Biochemist: How does a small helical protein grip a surface where exposed backbone and polar side chains mingle with scattered hydrophobic groups? That is the problem at this site on a MarR family transcriptional regulator from Betaproteobacteria.

The target sequence is: MQLKPQDFLVALKLVAWGEQRWTYARLAQELGISVSEAHACIKRGLQAGLLVDTALLIPPPEVAPGVQEGGAVYRVQARPRRARADSSDSTGSADNPAKVHGRNLAEFAVHGAKYAFPADRLPVSVGVPTSHSAPAFTSVFAPGSDDWVWPHPNGSVRGQGLEPLHPSVPFAAMQDTKLYEMLALFDALRVGRARERGMALKRLPLLIYPDGPKPAERPMYG

The starting minibinder is: MSEKDLEKMSPEELQKAFGKIQAKILDAAKAGKKVSREDLRLLAAAFRRMREKMGPEKAKQLLEIFGSEHVKRYLSKEDYEFLMREMSR

The predicted pose of the binder on its target:
């Protein structure tokens, strides 16, 4: 099991879509990846617990012996198929192959992803602004700090280059404002100063998991 | 590049053109140089073509993505107001 950068990108895209119906073809097109890679991303996201298979959201079967160790048991078993015409008021459409596990993805994004996918600096170039330089955040911070950009021929801002989470990120961000915000907040966690990181620590989990319990405000440093 | 060239562009080509024109404008403004009114007109024309081909909501999203705040930050008031008028045509 090895989570890849595009798996995180796909998971964030599903957050950006929210309850919208999607297909693998649309996912691949909007993220600039192949359809087969989109399928692989969903599979790895499910294996890692960042996504939940909607077909497996049924009442748990009777608990098999040997799994009673102080709690409920969750196992993947042969699945009965329910008619999907039944409900559409969940985190994802009832017709979608998978949906986001909001709590797990938020925890990974904030506490794990920057260590799994560390940032590399690239030369100064024209690109798509990221981190605190993303359009959603330029009015929050005074000018005069370095602009960060994902280098890209369709970029519009010159700044310090930052290797994106995945080569498709500049394209994907330019297609979807909500996805862009989350990707920029992730970069602020990777390269931001204390204020930019503080903003990202507060905003990113709320974008991913708005309906969860209030995040523990842990003064846990280091 | 002319406004006629923009009419023939796909949405993806328009996004590239918009970005290149904006980067040129921002580079000039950051360097303290006078910003070309022809470049501002062309930027606005590219935006209008994006609005025509993609619809007003998608074009607005893309304007937010391309960093209209970056342009507002560095342009003089007069140039920014000129740009806004041209974009609204």
């Amino acid at each position: 099991m090895q989570l890849k950068p595009q798996d995180f990108l796909v998971a964030l895209k599903l957050v950006a879509w929210g309850e919208q119906r999607w297909t693998y073809a649309r996912l691949a097109q909007e993220l600039g990846i192949s359809v087969s890679e989109a399928h692989a991303c969903i599979k790895r996201g499910l294996q890692a617990g960042l996504l939940v298979d909607t077909a497996l959201l049924i009442p748990p079967p009777e608990v098999a012996p040997g799994v009673q160790e102080g709690g409920a048991v969750y196992r993947v078993q042969a699945r009965p198929r329910r008619a999907r015409a039944d409900s559409s008021d969940s985190t994802g459409s009832a017709d979608n192959p998978a949906k986001v596990h909001g709590r797990n993805l938020a925890e990974f994004a904030v506490h794990g992803a920057k260590y799994a996918f560390p940032a590399d600096r690239l030369p100064v170039s024209v690109g798509v602004p990221t981190s605190h330089s993303a359009p959603a955040f330029t009015s929050v911070f005074a000018p005069g700090s370095d602009d960060w950009v994902w280098p890209h021929p369709n970029g519009s801002v010159r700044g310090q280059g930052l290797e994106p989470l995945h080569p498709s990120v500049p394209f994907a961000a330019m297609q979807d404002t909500k996805l862009y915000e989350m990707l920029a907040l992730f970069d602020a966690l990777r390269v931001g100063r204390a204020r930019e990181r503080g903003m990202a620590l507060k905003r990113l989990p709320l974008l991913i998991y708005p309906d969860g319990p209030k995040p523990a405000e842990r003064p846990m440093y280091g | 590049m002319s406004e006629k060239d923009l009419e023939k562009m796909s949405p993806e080509e328009l996004q590239k053109a918009f970005g290149k024109i904006q980067a040129k404008i921002l580079d000039a403004a950051k360097a303290g140089k006078k910003v070309s009114r022809e470049d501002l007109r062309l930027l606005a024309a590219a935006f209008r073509r994006m609005r025509e081909k993609m619809g007003p909501e998608k074009a607005k999203q893309l304007l937010e993505i391309f960093g209209s705040e970056h342009v507002k930050r560095y342009l003089s008031k007069e140039d920014y107001e000129f740009l806004m008028r041209e974009m609204s045509r």

Structural biologist: It has to match hydrogen bonds and shape across loops, strands and a helical patch. All structures and binding outcomes here are computed, not measured. The binder has 89 residues, and every target residue we discuss is numbered above 100.

Biochemist: Binder Asp27, in helix 2, forms a salt bridge with target Arg158, while Gln61 in helix 4 grazes Thr177 and Tyr74 in helix 5 grazes Asp147. Could Asp27 to Trp, Gln61 to Ser and Tyr74 to His weaken the interaction?

Structural biologist: Yes, they likely weaken it. No reliable bound arrangement emerges. Losing the charge pair may matter, but the swaps are not separated.

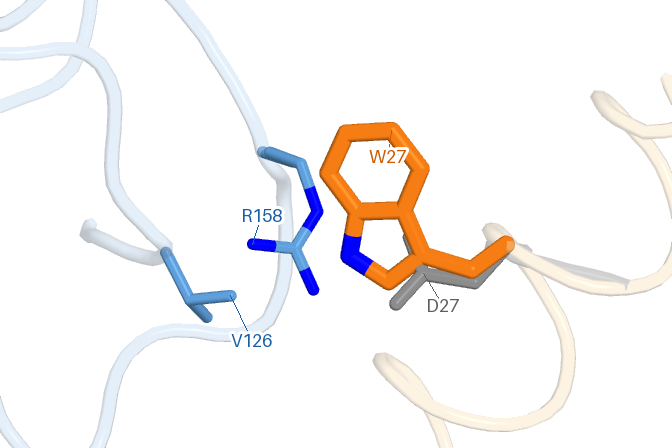
Asp27 to Trp, overlaid on the earlier pose, with the old side chain gray, the new one orange and target Val126 and Arg158 blue. Throughout, dashed lines are the polar contacts of just the one model drawn; a bond that most other predictions lack is treated as absent in the text.

Biochemist: Gln22 hydrogen-bonds to target Ser156, Ile65 rests against Met174, Thr177 and Tyr180, and Arg73 against Pro143. What do you predict for Gln22 to Ser, Ile65 to Glu and Arg73 to Phe?

Structural biologist: Probably weaker engagement, with the binder's placement uncertain. A carboxylate on that largely hydrophobic patch is one suspect.

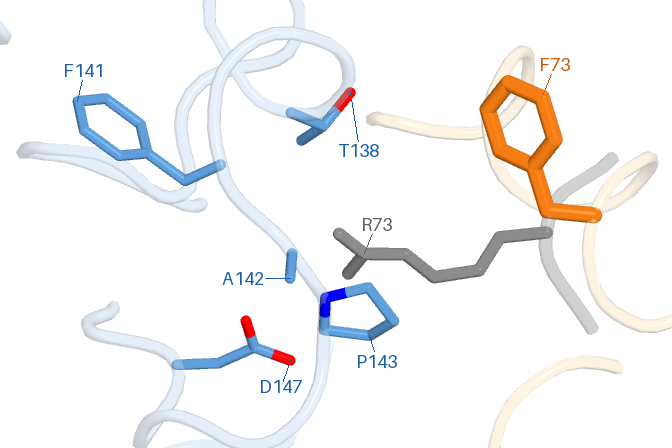
Arg73 to Phe, overlaid on the earlier pose near target Phe141 and Pro143.

Biochemist: Ala23 touches Ser156, Lys30 pairs with Asp147, and His70 bonds to the Ser133 backbone while touching Thr138 and Val157. Following Ala23 to Phe, Lys30 to Asn and His70 to Asn, how does the variant compare with the start?

Structural biologist: It is predicted to bind worse, with no dependable pose. Crowding at position 23 or the missing salt bridge could contribute.

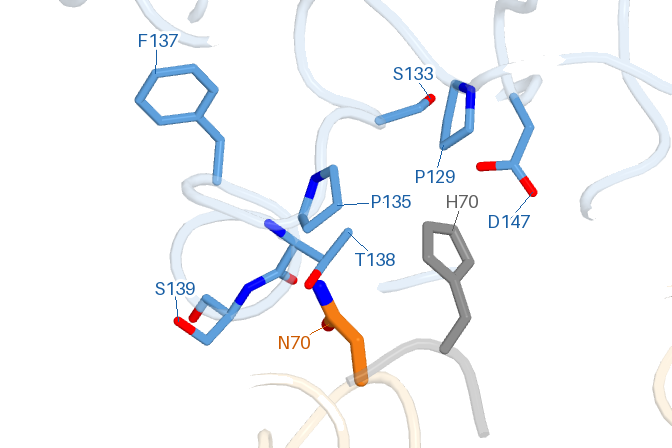
His70 to Asn, overlaid on the earlier pose near target Ser133 and Thr138.

Biochemist: In helix 2, Gln15 brushes Met174 and Gln175, Gly19 skims Asn154 through Ser156, and Leu26 grazes Ser156 and Val157. Will the target be held less tightly after Gln15 to Ser, Gly19 to Ala and Leu26 to Lys?

Structural biologist: Yes, less tightly in the prediction, which cannot place the binder reliably. Such faint contacts offer little explanation.

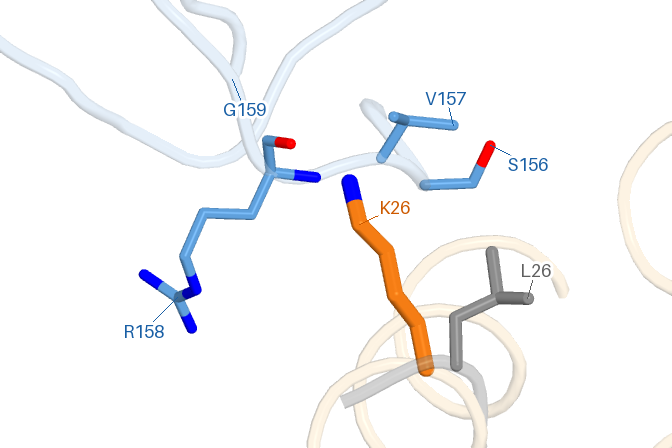
Leu26 to Lys, overlaid on the earlier pose near target Ser156, Val157 and Arg158.

Biochemist: Phe66, in helix 4, leans on Met174 and bonds through its backbone to Ser156. Weaker or stronger with Phe66 to Ala, plus Gln15 to His and Gly19 to Asn at those lightly touching positions?

Structural biologist: Weaker is the expectation, and the pose is unresolved. Removing the ring may leave a cavity, or position 19 may lack room for a side chain.

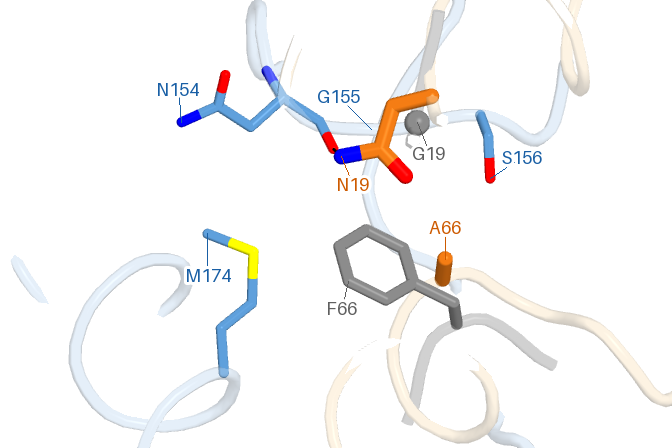
Gly19 to Asn and Phe66 to Ala, with target Asn154, Ser156 and Met174.

Biochemist: Is the binder improved by Leu26 to Asn alone, beside Ser156 and Val157?

Structural biologist: It appears not; predicted binding worsens, without a trustworthy pose. Leucine hardly meets the target, so perhaps it supports the binder's own helix, which asparagine suits poorly. The start remains the best design so far.

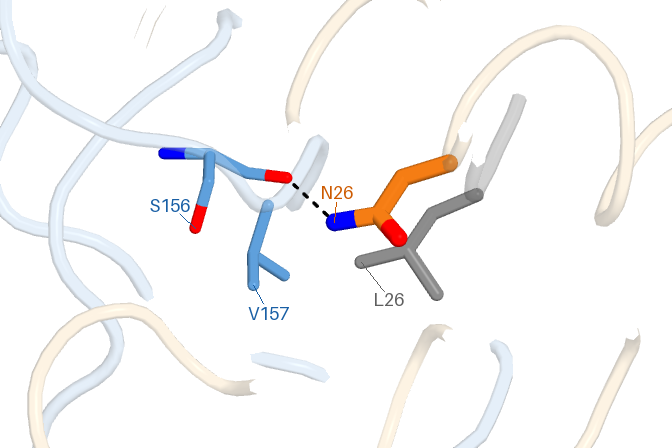
Leu26 to Asn, with target Ser156 and Val157.

Biochemist: Glu64, in helix 4, only just reaches Pro135 and Thr177. Could Glu64 to Tyr weaken the interaction?

Structural biologist: Unlikely; it is predicted to strengthen it greatly. Tyrosine lies against both residues and hydrogen-bonds to the Ala136 backbone. An aromatic face probably suits proline's ring and threonine's methyl better than a carboxylate does. Elsewhere, Ala23 gains a backbone-to-backbone bond with Ser156. This swap carries forward.

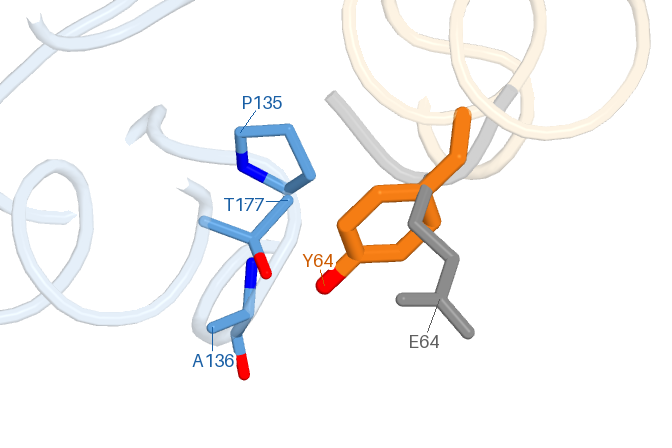
Glu64 to Tyr, with target Pro135, Ala136 and Thr177.

Biochemist: Next door, Ile65 now touches Met174 and Thr177, and Phe66 touches Asn154, Ser156 and Met174. Predict the consequence of Ile65 to Val with Phe66 to Met.

Structural biologist: Probably stronger engagement, so both are kept. Val65 meets Met174 and Tyr180, while Met66 retains the contact and backbone bond with Ser156. Slimmer hydrophobic side chains may seat the helix better, though neither swap can be credited alone.

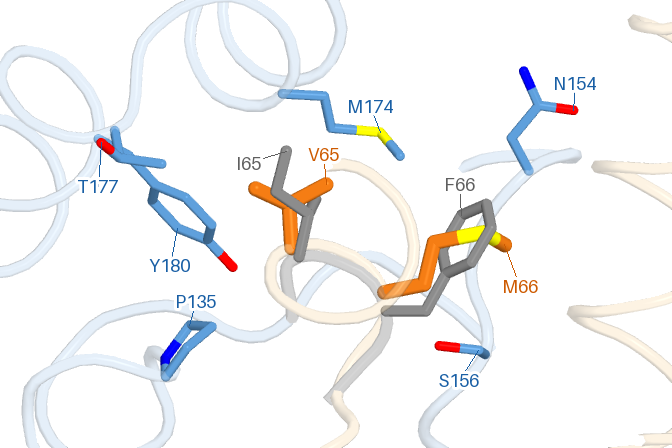
Ile65 to Val and Phe66 to Met, with target Ser156, Met174 and Tyr180.

Biochemist: His70 sits among Ser133, Thr138 and Val157, bonded to the Ser133 backbone. Following His70 to Tyr, how does binding compare with the best design so far?

Structural biologist: It is modelled as worse. Tyrosine keeps that bond, reaches Pro143 and bonds to Asp147. However, Ala23 loses its bond to Ser156, and Arg73 its bond to the Phe141 backbone. The longer side chain may gain local contacts by displacing others.

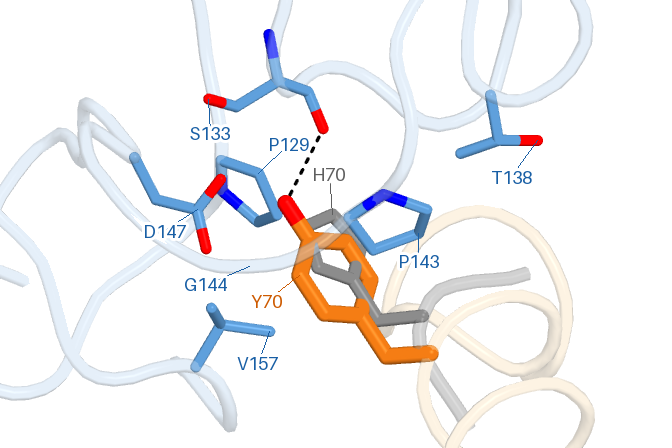
His70 to Tyr, with target Ser133, Pro143, Asp147 and Val157.

Biochemist: Gln22 and Met66 both touch and bond to Ser156, while Leu62 brushes Met174. Will the target be bound less tightly after Gln22 to Leu, Leu62 to Trp and Met66 to His?

Structural biologist: Yes, looser binding is expected. Leu22 still touches Ser156 but loses the hydrogen bond, Trp62 finds no lasting partner, and His66 meets Asn154 and Met174, keeping its backbone bond. Ala23 also loses its bond, so poorer anchoring at Ser156 is a plausible cause.

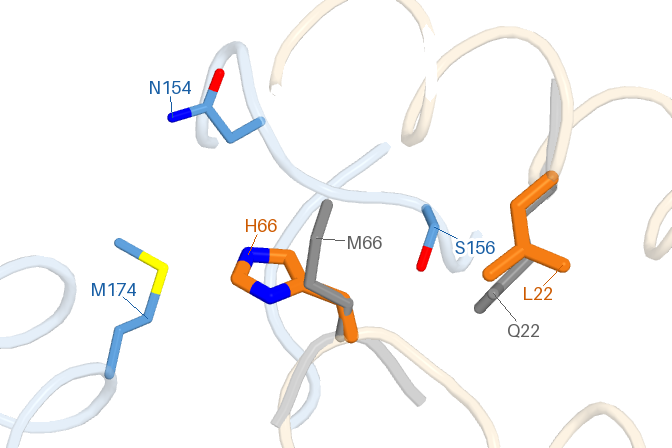
Met66 to His and Gln22 to Leu, with target Asn154, Ser156 and Met174.

Biochemist: Glu12, in helix 2, grazes Asn154. Weaker or stronger with Glu12 to Gln?

Structural biologist: Neither, by prediction. Glutamine's contact is equally marginal, suggesting that this charge matters little. Glu12 stays.

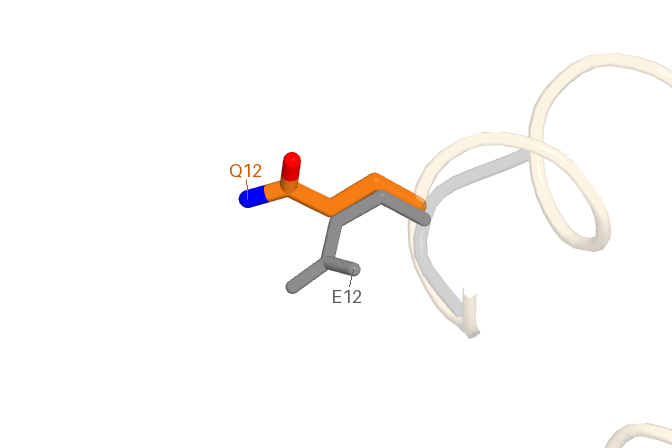
Glu12 to Gln, with no target residue near enough to draw.

Biochemist: Lys58, in helix 4, currently has no consistent target partner. Is the binder improved by Lys58 to Arg?

Structural biologist: It appears not; computed binding is about the same. Arginine preserves the charge and merely brushes Met174 and Gln175. The variant is set aside.

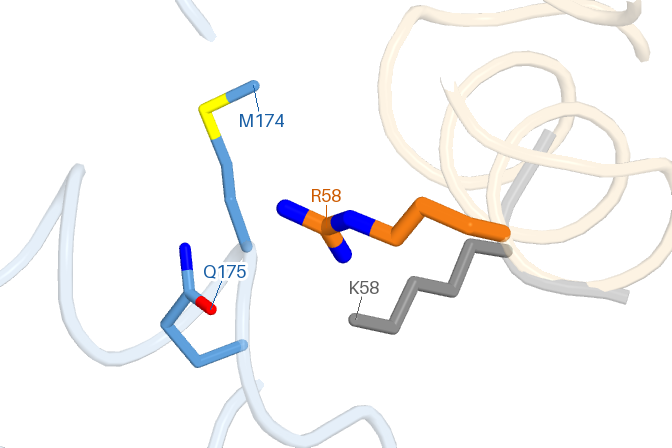
Lys58 to Arg, with target Met174 and Gln175.

Biochemist: Val65 rests on Met174 and Tyr180, and His70 still holds Ser133. Could Val65 to Met together with His70 to Tyr weaken the interaction?

Structural biologist: Yes, the predicted loss is large. Tyr70 makes the same contacts as before, and Arg73 again loses its bond. Met65 reaches Thr177, while Tyr64 comes off it. Since the tyrosine swap alone costs less, methionine's length probably adds crowding, at least in this pairing.

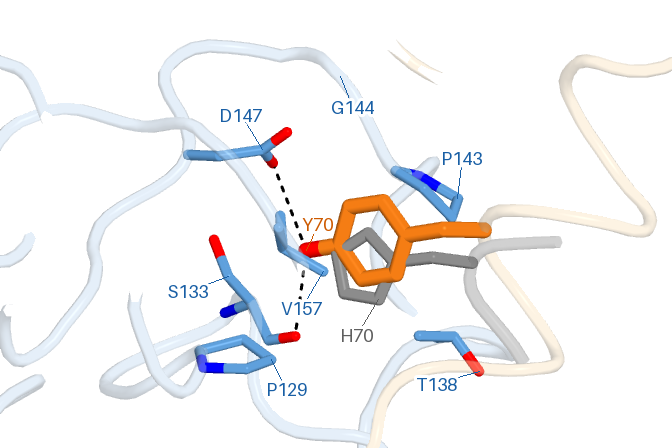
His70 to Tyr, with target Ser133, Thr138, Pro143 and Asp147.

Biochemist: In helix 5, Glu69 skims Pro135 and Thr138, while Ser68, like Lys58, lacks a regular partner. What do you predict for Lys58 to Arg, Ser68 to Gly and Glu69 to His?

Structural biologist: Probably stronger engagement, and all three carry forward. His69 bonds to the Ser133 and Ala134 backbones and nestles against Ala134, Pro135, Thr138 and Phe141. Arg58 bonds to Gln175 and the Met174 backbone. Gly68 makes no persistent contact, and Tyr64 loses its Ala136 bond. A ring that also hydrogen-bonds seems suited to this loop, and arginine alone changes little, but histidine's share is not isolated.

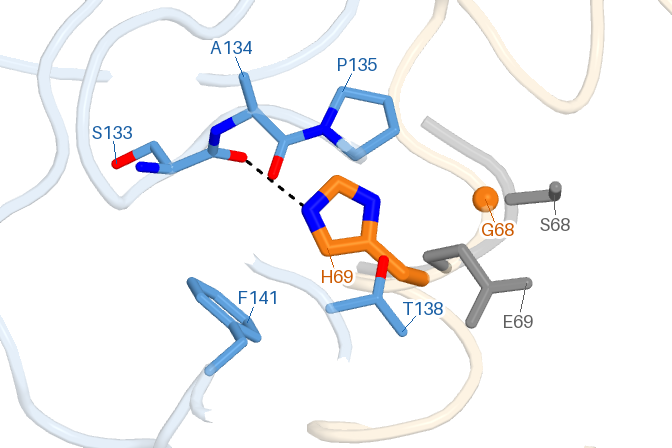
Glu69 to His and Ser68 to Gly, with target Ser133, Ala134, Pro135, Thr138 and Phe141.

Biochemist: With His69 in that loop, Ala23 touches Val126 and bonds to Ser156, and Arg73 touches Phe141 and Pro143, bonding to the former's backbone. Following Ala23 to Gln, His69 to Phe and Arg73 to Ile, how does binding compare?

Structural biologist: It is predicted to be worse than in the best design so far. All three positions keep their packing but lose their hydrogen bonds to target backbone, suggesting that covering this surface is not enough.

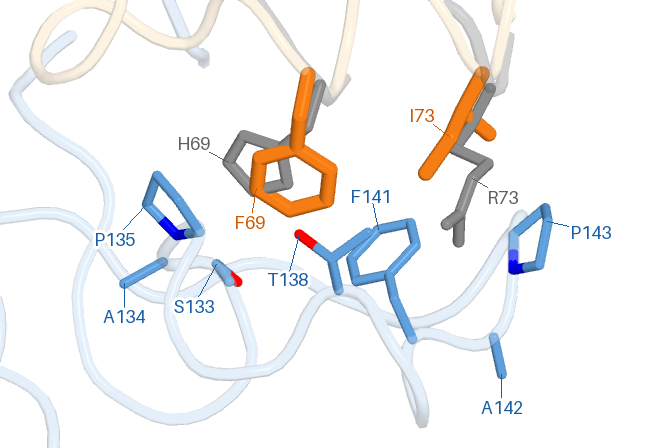
His69 to Phe and Arg73 to Ile, with target Ser133, Ala134, Phe141 and Pro143.

Biochemist: Which design comes out best overall?

Structural biologist: The one combining Lys58 to Arg, Glu64 to Tyr, Ile65 to Val, Phe66 to Met, Ser68 to Gly and Glu69 to His. It is predicted to bind far better than the start, with a confidently modelled interface.

Its sequence is: MSEKDLEKMSPEELQKAFGKIQAKILDAAKAGKKVSREDLRLLAAAFRRMREKMGPERAKQLLYVMGGHHVKRYLSKEDYEFLMREMSR

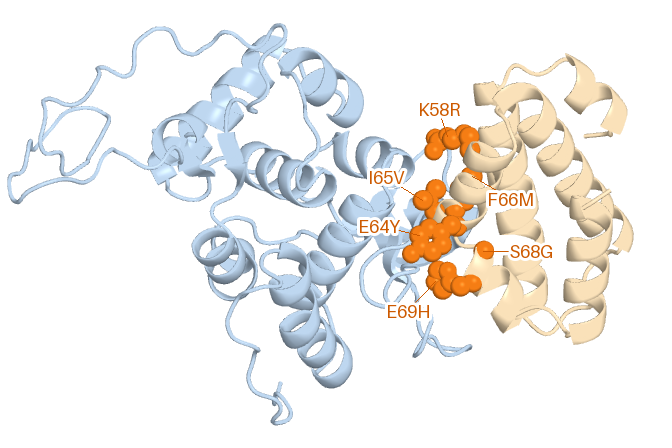
The final complex, with the target pale blue, the binder pale orange and side chains that differ from the start as orange spheres.

Biochemist: So what does this target want from a binder?

Structural biologist: The predictions most clearly favor tyrosine at binder position 64, against target Pro135 and Thr177. From combined swaps, they also favor compact, hydrophobic Val65 against Met174 and Tyr180, with flexible Met66 beside it. Along the target loop from Ser133 to Pro143, they prefer side chains that both pack and hydrogen-bond to backbone, as His69, His70 and Arg73 do.

In helix 2, the favored design keeps polar Gln22 and small Ala23 at Ser156, and salt bridges from Asp27 to Arg158 and Lys30 to Asp147. The predictions argue against asparagine at 26 and tyrosine at 70. Less directly, they discourage a charged or longer side chain at 65, and trading hydrogen bonds for purely hydrophobic contact.